Designing a minibinder for a bacterial protein-tyrosine-phosphatase

The starting design is a 66-residue minibinder that lays two helices against the target, a bacterial protein-tyrosine-phosphatase.

Target sequence: MMNIEMQDESQRDAMRKAKNRIDRVSGCLHLGGALTAAEYERFLTAGITHVVDLRENDEADTVRLSQLGIERRHIPVPDHCAPTIEQLAEVARWLEANREGAEVYVHCGGGFGRAPTMAIALLLVGGSTLANAMEQVRAVRPEIRINEEQIRWLRLVEAQSTETSSAIAHRR

Starting design: NLERILKKMSNTAIRASRVYDLLAEAIKEGSSKEEIIHYAEQLIKNIKLLARLIKKFEEELKKALQ

Predicted complex (target, then binder):
């Protein structure tokens, strides 16, 4: 049996490895933590073409990403918070405009809170239920830690998905 | 609309070139068959996308010249 110190170190190592993982949720949607600029070629090996960066600060080397042919959108979300409905709509429109060929990576710092929240919301916009979307994301990234504010926001997104679709249809 | 299509073409061409480099290096280094196939599939995907974008660009260019 591992002592408490050994268990703590094993858990921290597992979380460090999870942060650095690129997890495919479904179709073209991937999520994870922030990569350093030295790691950006991993996007090419994973087939990633578009990056949604949810970190509050604009920390990416956008020149390096451009040199790899990878498009990035910075959607700043404060740590431990949910995105806004407008931010979700912006990401969804961007991804729809790039539907042909896009492989999207949604990330924050660690990939445990903000990124899973946005990934689940995108699945809701795409027609999934909250229960199914949560299950899909948790199945590939069991380390996610979505807080109570983020869950409340996701329930709001689910409730509005039918109304959002109706509103879009009427705006024509 | 020409500018947006051109940007997509440029990014797709860049990715194709970089994936080709990865594929060529994997073959040279004797990487696993699975890795080589993966890079080859990514290259093909980007080339096919570029072909579709070229068609779209030609159509938009024709519209601009009318």
């Amino acid at each position: 049996m591992m002592n408490i110190e050994m268990q703590d170190e094993s858990q921290r190592d597992a979380m460090r490895k999870a942060k650095n993982r690129i997890d495919r949720v479904s179709g073209c949607l991937h999520l994870g933590g922030a990569l350093t600029a030295a790691e950006y070629e991993r996007f090419l090996t994973a087939g990633i073409t578009h990056v949604v960066d949810l970190r509050e600060n604009d920390e990416a080397d956008t020149v390096r990403l451009s040199q790899l042919g990878i498009e990035r959108r910075h959607i700043p979300v404060p740590d431990h918070c949910a995105p806004t409905i407008e931010q979700l709509a912006e990401v969804a429109r961007w991804l729809e405009a790039n539907r042909e060929g896009a492989e999207v990576y949604v990330h924050c710092g660690g990939g445990f809170g903000r990124a899973p929240t946005m990934a689940i919301a995108l699945l809701l916009v795409g027609g999934s239920t909250l229960a199914n979307a949560m299950e899909q994301v948790r199945a590939v990234r069991p380390e996610i830690r979505i807080n109570e504010e983020q869950i409340r926001w996701l329930r709001l997104v689910e409730a509005q998905s039918t109304e959002t679709s109706s509103a879009i249809a009427h705006r024509r | 609309n020409l500018e947006r299509i051109l940007k997509k073409m440029s990014n797709t061409a860049i990715r194709a070139s970089r994936v080709y480099d990865l594929l060529a290096e994997a073959i040279k280094e004797g990487s696993s068959k699975e890795e080589i196939i993966h890079y080859a599939e990514q290259l093909i995907k980007n080339i096919k996308l570029l072909a579709r974008l070229i068609k779209k660009f030609e159509e938009e260019l024709k519209k601009a010249l009318q």

Binder helix 1 lies across target Leu44, Leu68 and Gly69, with polar contacts to target Glu41 and Glu71. Helix 2 meets target Thr45 and reaches the target's acidic Glu100 and Glu103. All structures and binding effects described here are computed predictions, not measurements. Residues belong to the binder unless marked as the target's. Each trial modifies the current lead, the best design so far, and is compared with it.

1. Problem: What does Arg15Glu + Arg52Ala do to the starting design? Solution: Predicted affinity is far lower, and no reliable binding pose emerges. Arg15, on helix 1, normally rests against target Leu44, Thr49 and Gly69 and hydrogen-bonds to that glycine's backbone. Arg52, on helix 2, only grazes target Glu100, so losing Arg15 is the likelier cause.

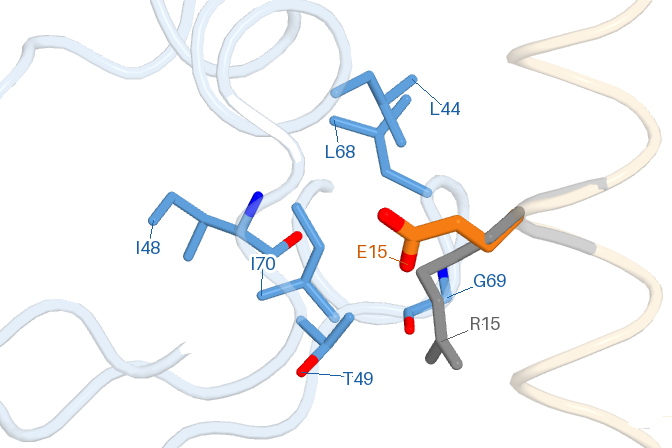
Arg15Glu overlaid on the earlier pose near target Leu44, Thr49 and Gly69, with the old side chain gray, the new one orange and target residues blue. The close-ups each come from a single predicted structure, whose polar contacts are dashed; the text goes by what most predictions agree on, which may be fewer bonds.

2. Problem: How does Asn11Asp + Lys45Asp fare? Solution: Predicted affinity decreases. On helix 1, Asn11's hydrogen bond to target Glu71 gives way to neighboring negative charges. On helix 2, Asp45 loses lysine's salt bridge to target Glu103. Both acids seem ill suited to this acidic surface, despite a new hydrogen bond from Gln42 to the backbone of target Leu44.

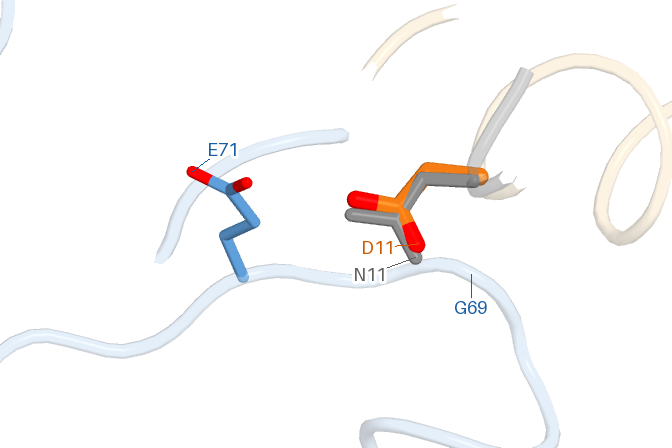
Asn11Asp beside target Gly69 and Glu71.

3. Problem: What follows from Lys7Tyr + Arg15Ser? Solution: The variant is expected to be a much weaker binder. Tyr7, on helix 1, leans on target Glu71, where lysine had no lasting contact. Ser15 hydrogen-bonds to the backbone of target Leu68 but loses arginine's packing, probably because it is too short.

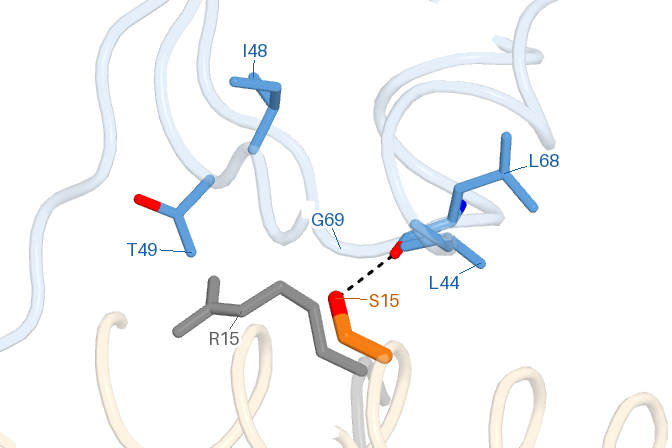
Arg15Ser with target Leu44, Thr49, Leu68 and Gly69.

4. Problem: What is the effect of Lys8Gln + Leu22Met? Solution: Predicted affinity is higher, and this becomes the current lead. Both positions lie on helix 1. Gln8 gives up lysine's hydrogen bond to the backbone of target Ala97 and only brushes target Asn98 and Glu100. Leu22 hardly reached the target, whereas the longer, flexible Met22 nestles against target Glu41 and Leu44. Lys7 also settles against target Glu71. Added packing may explain the gain, though neither replacement is tested alone.

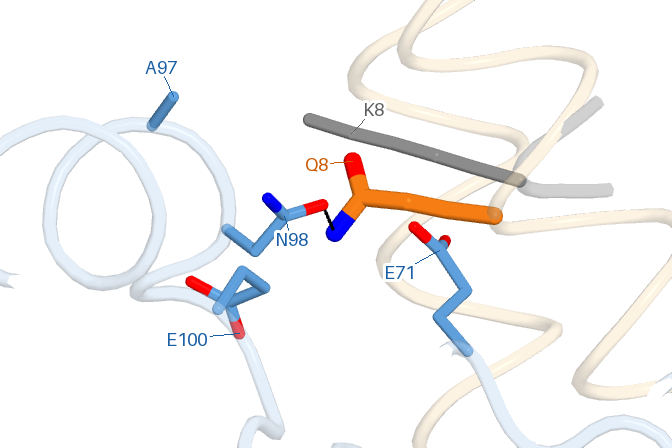
Lys8Gln near target Ala97, Asn98 and Glu100.

5. Problem: How does Lys7Arg + Arg15Lys compare? Solution: Predicted affinity decreases sharply, with no dependable pose. Lys7 had rested on target Glu71, and Arg15 on the target patch around Gly69. Both charges are conserved, suggesting that shape matters, perhaps that of Arg15's flat, hydrogen-bonding guanidinium group.

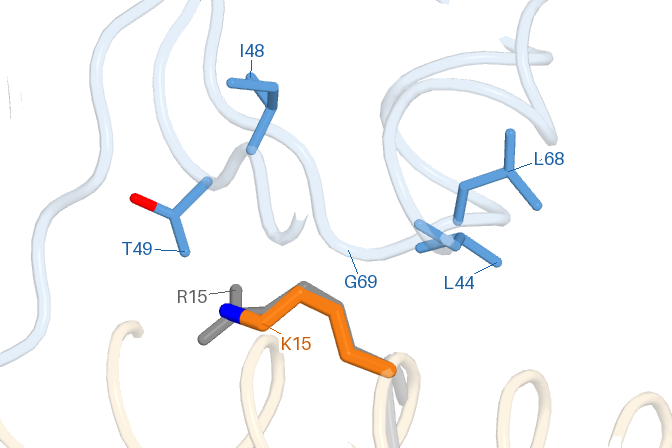
Arg15Lys near target Leu44, Thr49 and Gly69.

6. Problem: What happens with Ile14Trp + Arg18Val? Solution: A much weaker binder is predicted. On helix 1, Ile14 fits against target Leu68 and Gly69, which bulky tryptophan merely skims. Val18 keeps contact with target Leu44 but cannot form arginine's salt bridge to target Glu41. Target Glu71 gains a salt bridge from Lys7 and loses its hydrogen bond from Asn11. Poorer fit and lost polar contacts may both contribute.

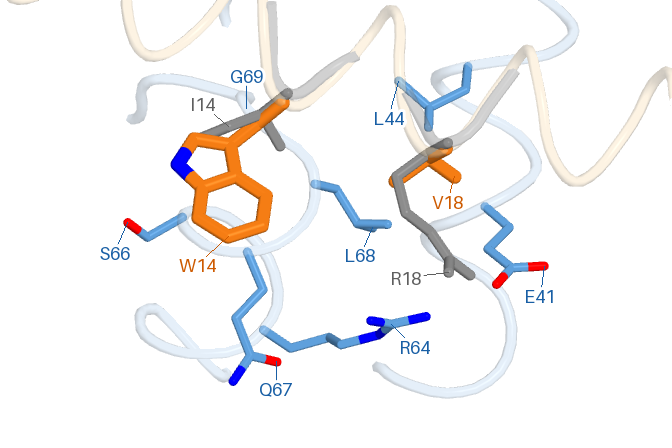
Ile14Trp + Arg18Val with target Glu41, Leu44, Leu68 and Gly69.

7. Problem: Where does Met22Leu + Lys45Trp leave the design? Solution: Predicted affinity is about the same, so the current lead stays. Leu22 retains contact only with target Leu44. Trp45 trades the salt bridge to target Glu103 for packing across target Thr49, Gly101 and Glu103. Asn11's hydrogen bond and Arg18's salt bridge also disappear, while Lys7 pairs with target Glu71. The gains may offset the losses.

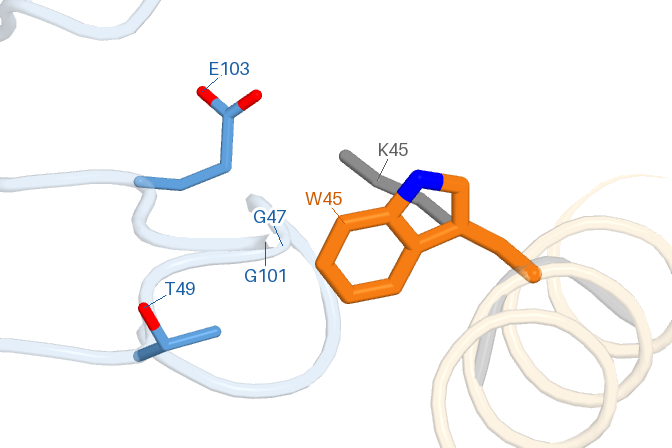
Lys45Trp beside target Thr49, Gly101 and Glu103.

8. Problem: What does Ile14Val + Leu49Pro do? Solution: Predicted affinity is far lower. Val14 preserves isoleucine's contacts with target Leu68 and Gly69. Leu49 covers target Glu100 and Gly101, but proline reaches only the glycine. That small loss hardly explains the drop; proline, lacking a backbone amide hydrogen, may distort helix 2.

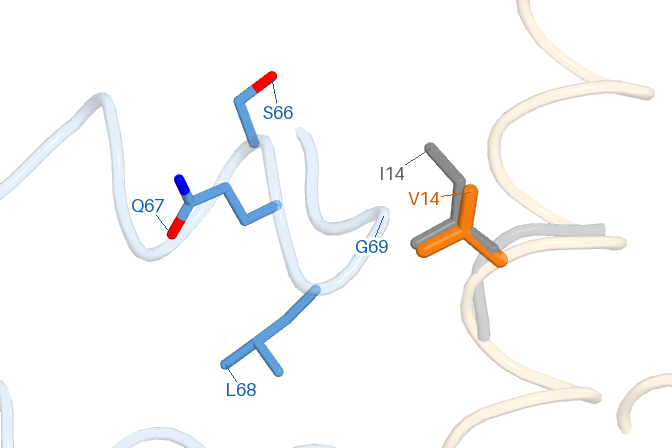
Ile14Val beside target Leu68 and Gly69.

9. Problem: What comes of Met22Leu + Tyr39Phe? Solution: Predicted affinity is essentially unchanged, and neither replacement is kept. Leu22 again loses contact with target Glu41, while Lys7 gains a salt bridge to target Glu71. On helix 2, Phe39 sits against target Thr45 as tyrosine does, suggesting the hydroxyl is dispensable.

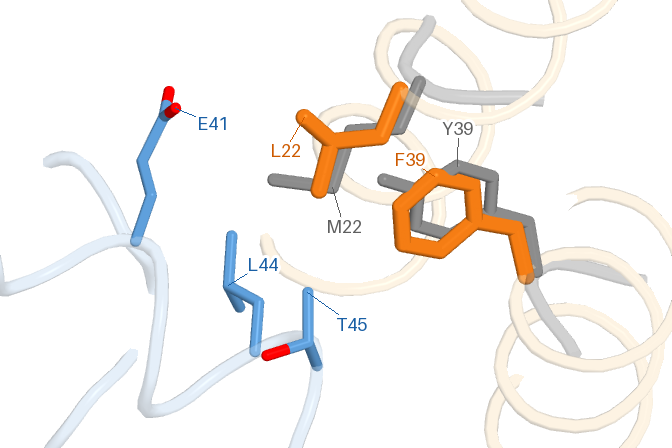
Met22Leu + Tyr39Phe with target Glu41, Leu44 and Thr45.

10. Problem: How does Lys7Asp + Arg15Lys perform? Solution: It is expected to bind far more weakly, and its pose is uncertain. Aspartate could repel target Glu71, lysine's former neighbor. However, Arg15Lys now accompanies a large drop with either charge at position 7, which points toward Arg15's lost contacts.

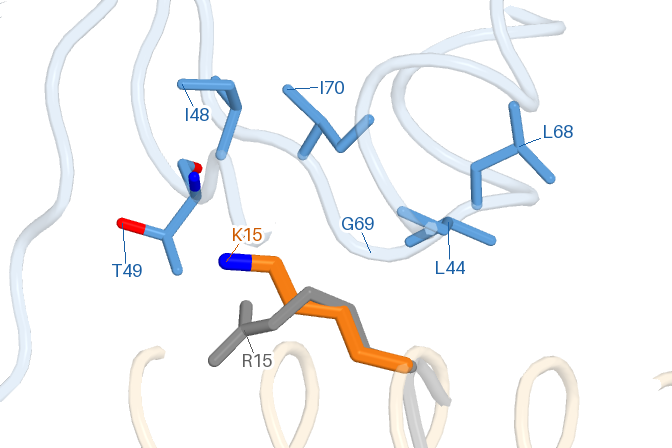
Arg15Lys overlaid on the earlier pose near target Leu44, Thr49 and Gly69.

11. Problem: What results from Arg4Leu + Leu23Val? Solution: Predicted affinity increases, making this the current lead. Leu4, early in helix 1, keeps arginine's packing against target Ala97 but loses its backbone hydrogen bond. Gln8 now bonds to that backbone, Lys7 forms a salt bridge with target Glu71, and Met22 also reaches target Thr45. Position 23 has no lasting target contact before or after. The benefit may come from helix 1 seating better, without clear credit to either replacement.

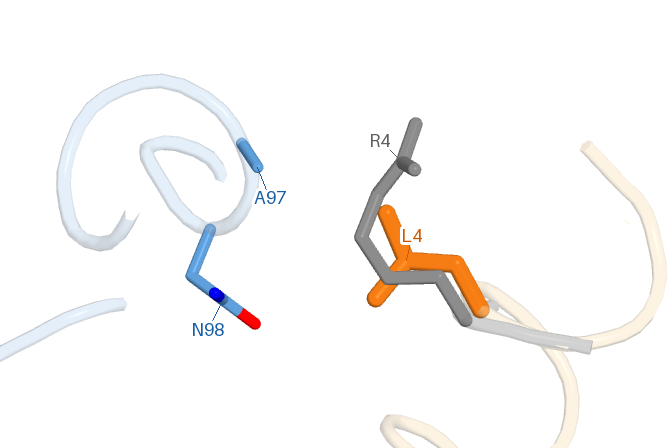
Arg4Leu beside target Ala97 and Asn98.

12. Problem: What does Met22Lys + Gln42Ser change? Solution: Predicted affinity is lower. Lys22 gains a salt bridge to target Glu41 but abandons methionine's packing on target Leu44 and Thr45. Position 42, on helix 2, is marginal before and after. Hydrophobic contact seems worth more here than the ion pair, even with new hydrogen bonds from Arg18 and Tyr39.

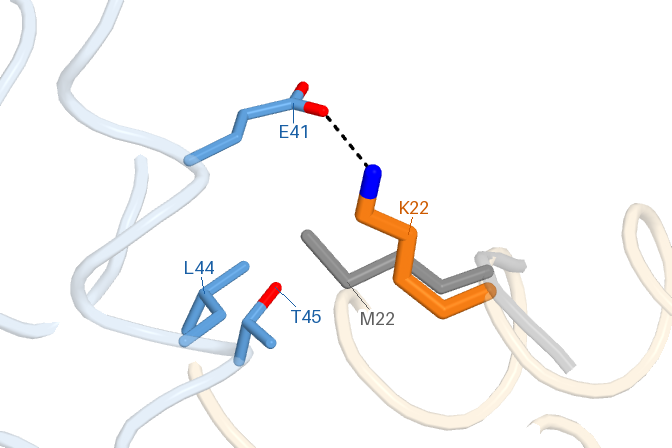
Met22Lys with target Glu41, Leu44 and Thr45.

13. Problem: What is predicted for Gln8Ser + Arg15Asp? Solution: The variant is expected to be a far weaker binder, with no convincing pose. Gln8 had hydrogen-bonded to target Asn98 and the backbone of target Ala97, which serine may be too short to reach. Aspartate offers neither Arg15's length nor its hydrogen-bond donors.

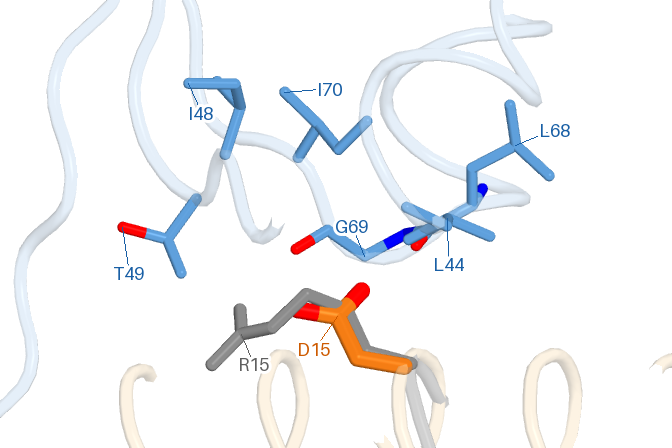
Arg15Asp overlaid on the earlier pose near target Leu44, Thr49 and Gly69.

14. Problem: How does Lys7Arg + Arg15Leu turn out? Solution: Predicted affinity decreases greatly, and the binder cannot be placed reliably. Arg7 could in principle preserve lysine's salt bridge to target Glu71. Leucine's side chain cannot hydrogen-bond to the backbone of target Gly69, so hydrophobic bulk alone seems insufficient at position 15.

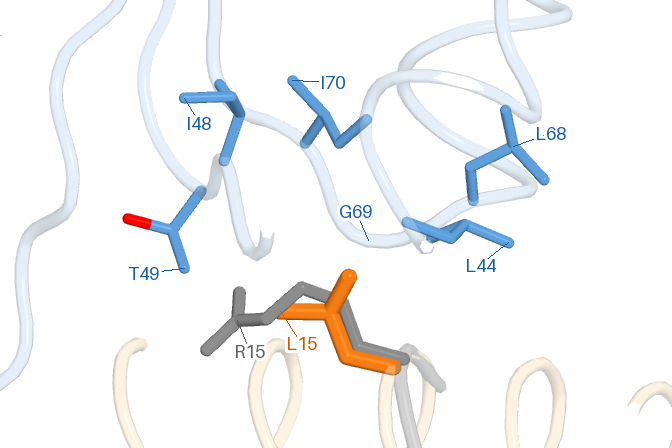
Arg15Leu near target Leu44, Thr49 and Gly69.

15. Problem: What about Arg15Asn + Leu49Phe? Solution: Predicted affinity is much lower, again without a trustworthy pose. Asparagine can donate hydrogen bonds but probably cannot span Arg15's patch. Without a pose, it is unclear whether phenylalanine could replace Leu49 against target Glu100 and Gly101.

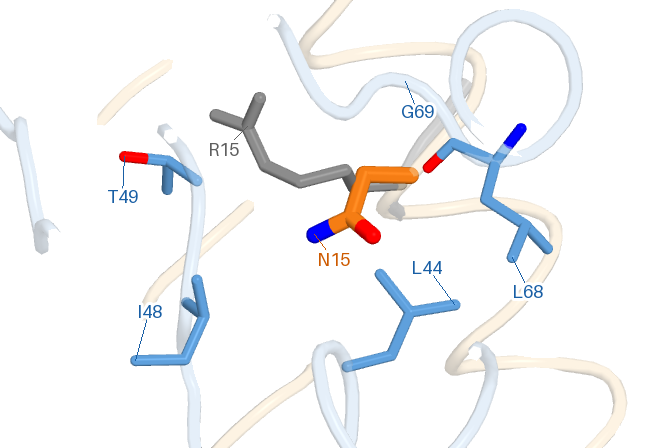
Arg15Asn overlaid on the earlier pose near target Leu44, Thr49 and Gly69.

16. Problem: What does Arg18Trp + Leu49Asn bring? Solution: A weaker binder is expected. Trp18 keeps the packing on target Leu44 and Leu68 and hydrogen-bonds to the backbone of target Gln67, but loses the salt bridge to target Glu41. Asn49 only grazes target Gly101, giving up leucine's packing. Arg52's new hydrogen bond to the backbone of target Glu100 apparently does not compensate.

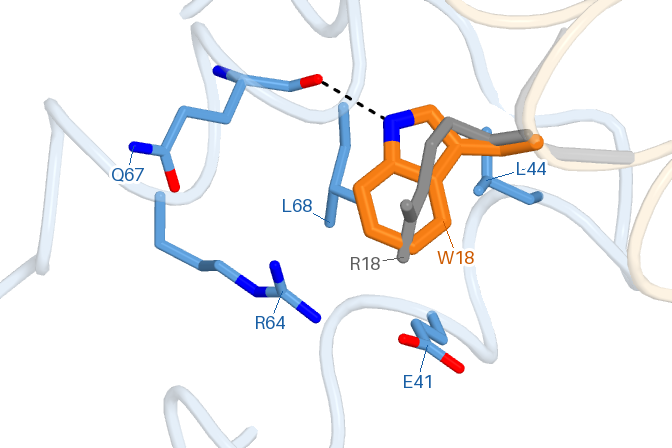
Arg18Trp with target Glu41, Leu44, Gln67 and Leu68.

17. Problem: How does Gln8Lys + Arg18Lys fare? Solution: Predicted affinity decreases. Lys8 still bonds to the backbone of target Ala97, but glutamine's hydrogen bond to target Asn98 becomes simple packing. Lys18 stays against target Leu44 and Leu68 yet misses the salt bridge to target Glu41. These losses may outweigh a new salt bridge between Lys56 and target Glu100.

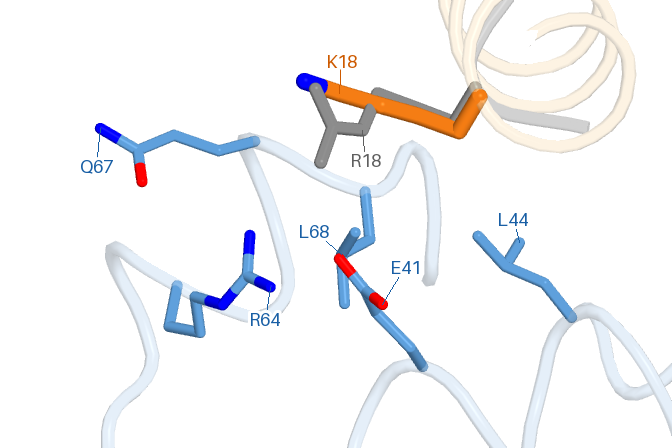
Arg18Lys with target Glu41, Leu44 and Leu68.

The best design comes from trial 11 and carries Arg4Leu + Lys8Gln + Leu22Met + Leu23Val. Its predicted affinity is far higher than the starting design's, and its interface is modelled with confidence.

Final design: NLELILKQMSNTAIRASRVYDMVAEAIKEGSSKEEIIHYAEQLIKNIKLLARLIKKFEEELKKALQ

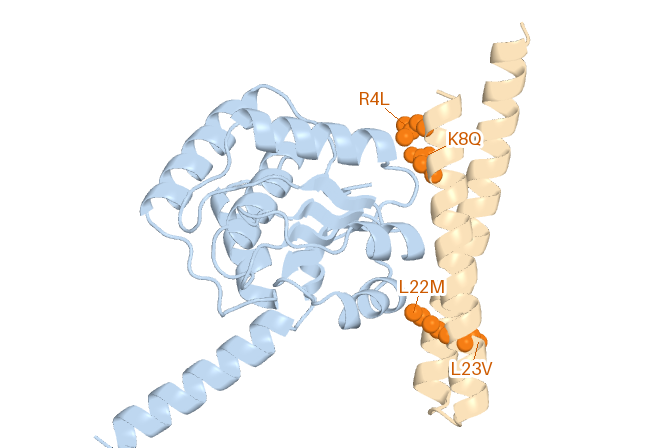
The final complex, with the target pale blue, the binder pale orange and side chains that differ from the start as orange spheres.

For this target, the predictions most clearly favor arginine at position 15, lying across target Leu44, Thr49 and Gly69 and bonding to the glycine's backbone. Every variant lacking it has far lower predicted affinity, although each carries a second replacement. Around it on helix 1, they favor a compact hydrophobic residue at 14, arginine at 18 toward target Glu41, and methionine or leucine at 22 against target Leu44. Leu4 and Gln8 suit the target's Ala97 region, while Lys7 and Asn11 complement target Glu71.

On helix 2, the predictions favor keeping His38's hydrogen bond and an aromatic ring at 39 against target Thr45, with Leu49 and Arg52 at target Glu100. Position 45 appears to accept lysine for a salt bridge to target Glu103 or tryptophan for packing. The predictions argue against acids facing the target's glutamates, proline within helix 2, a bulky ring at 14, and trading hydrophobic packing for polar side chains at 22 or 49.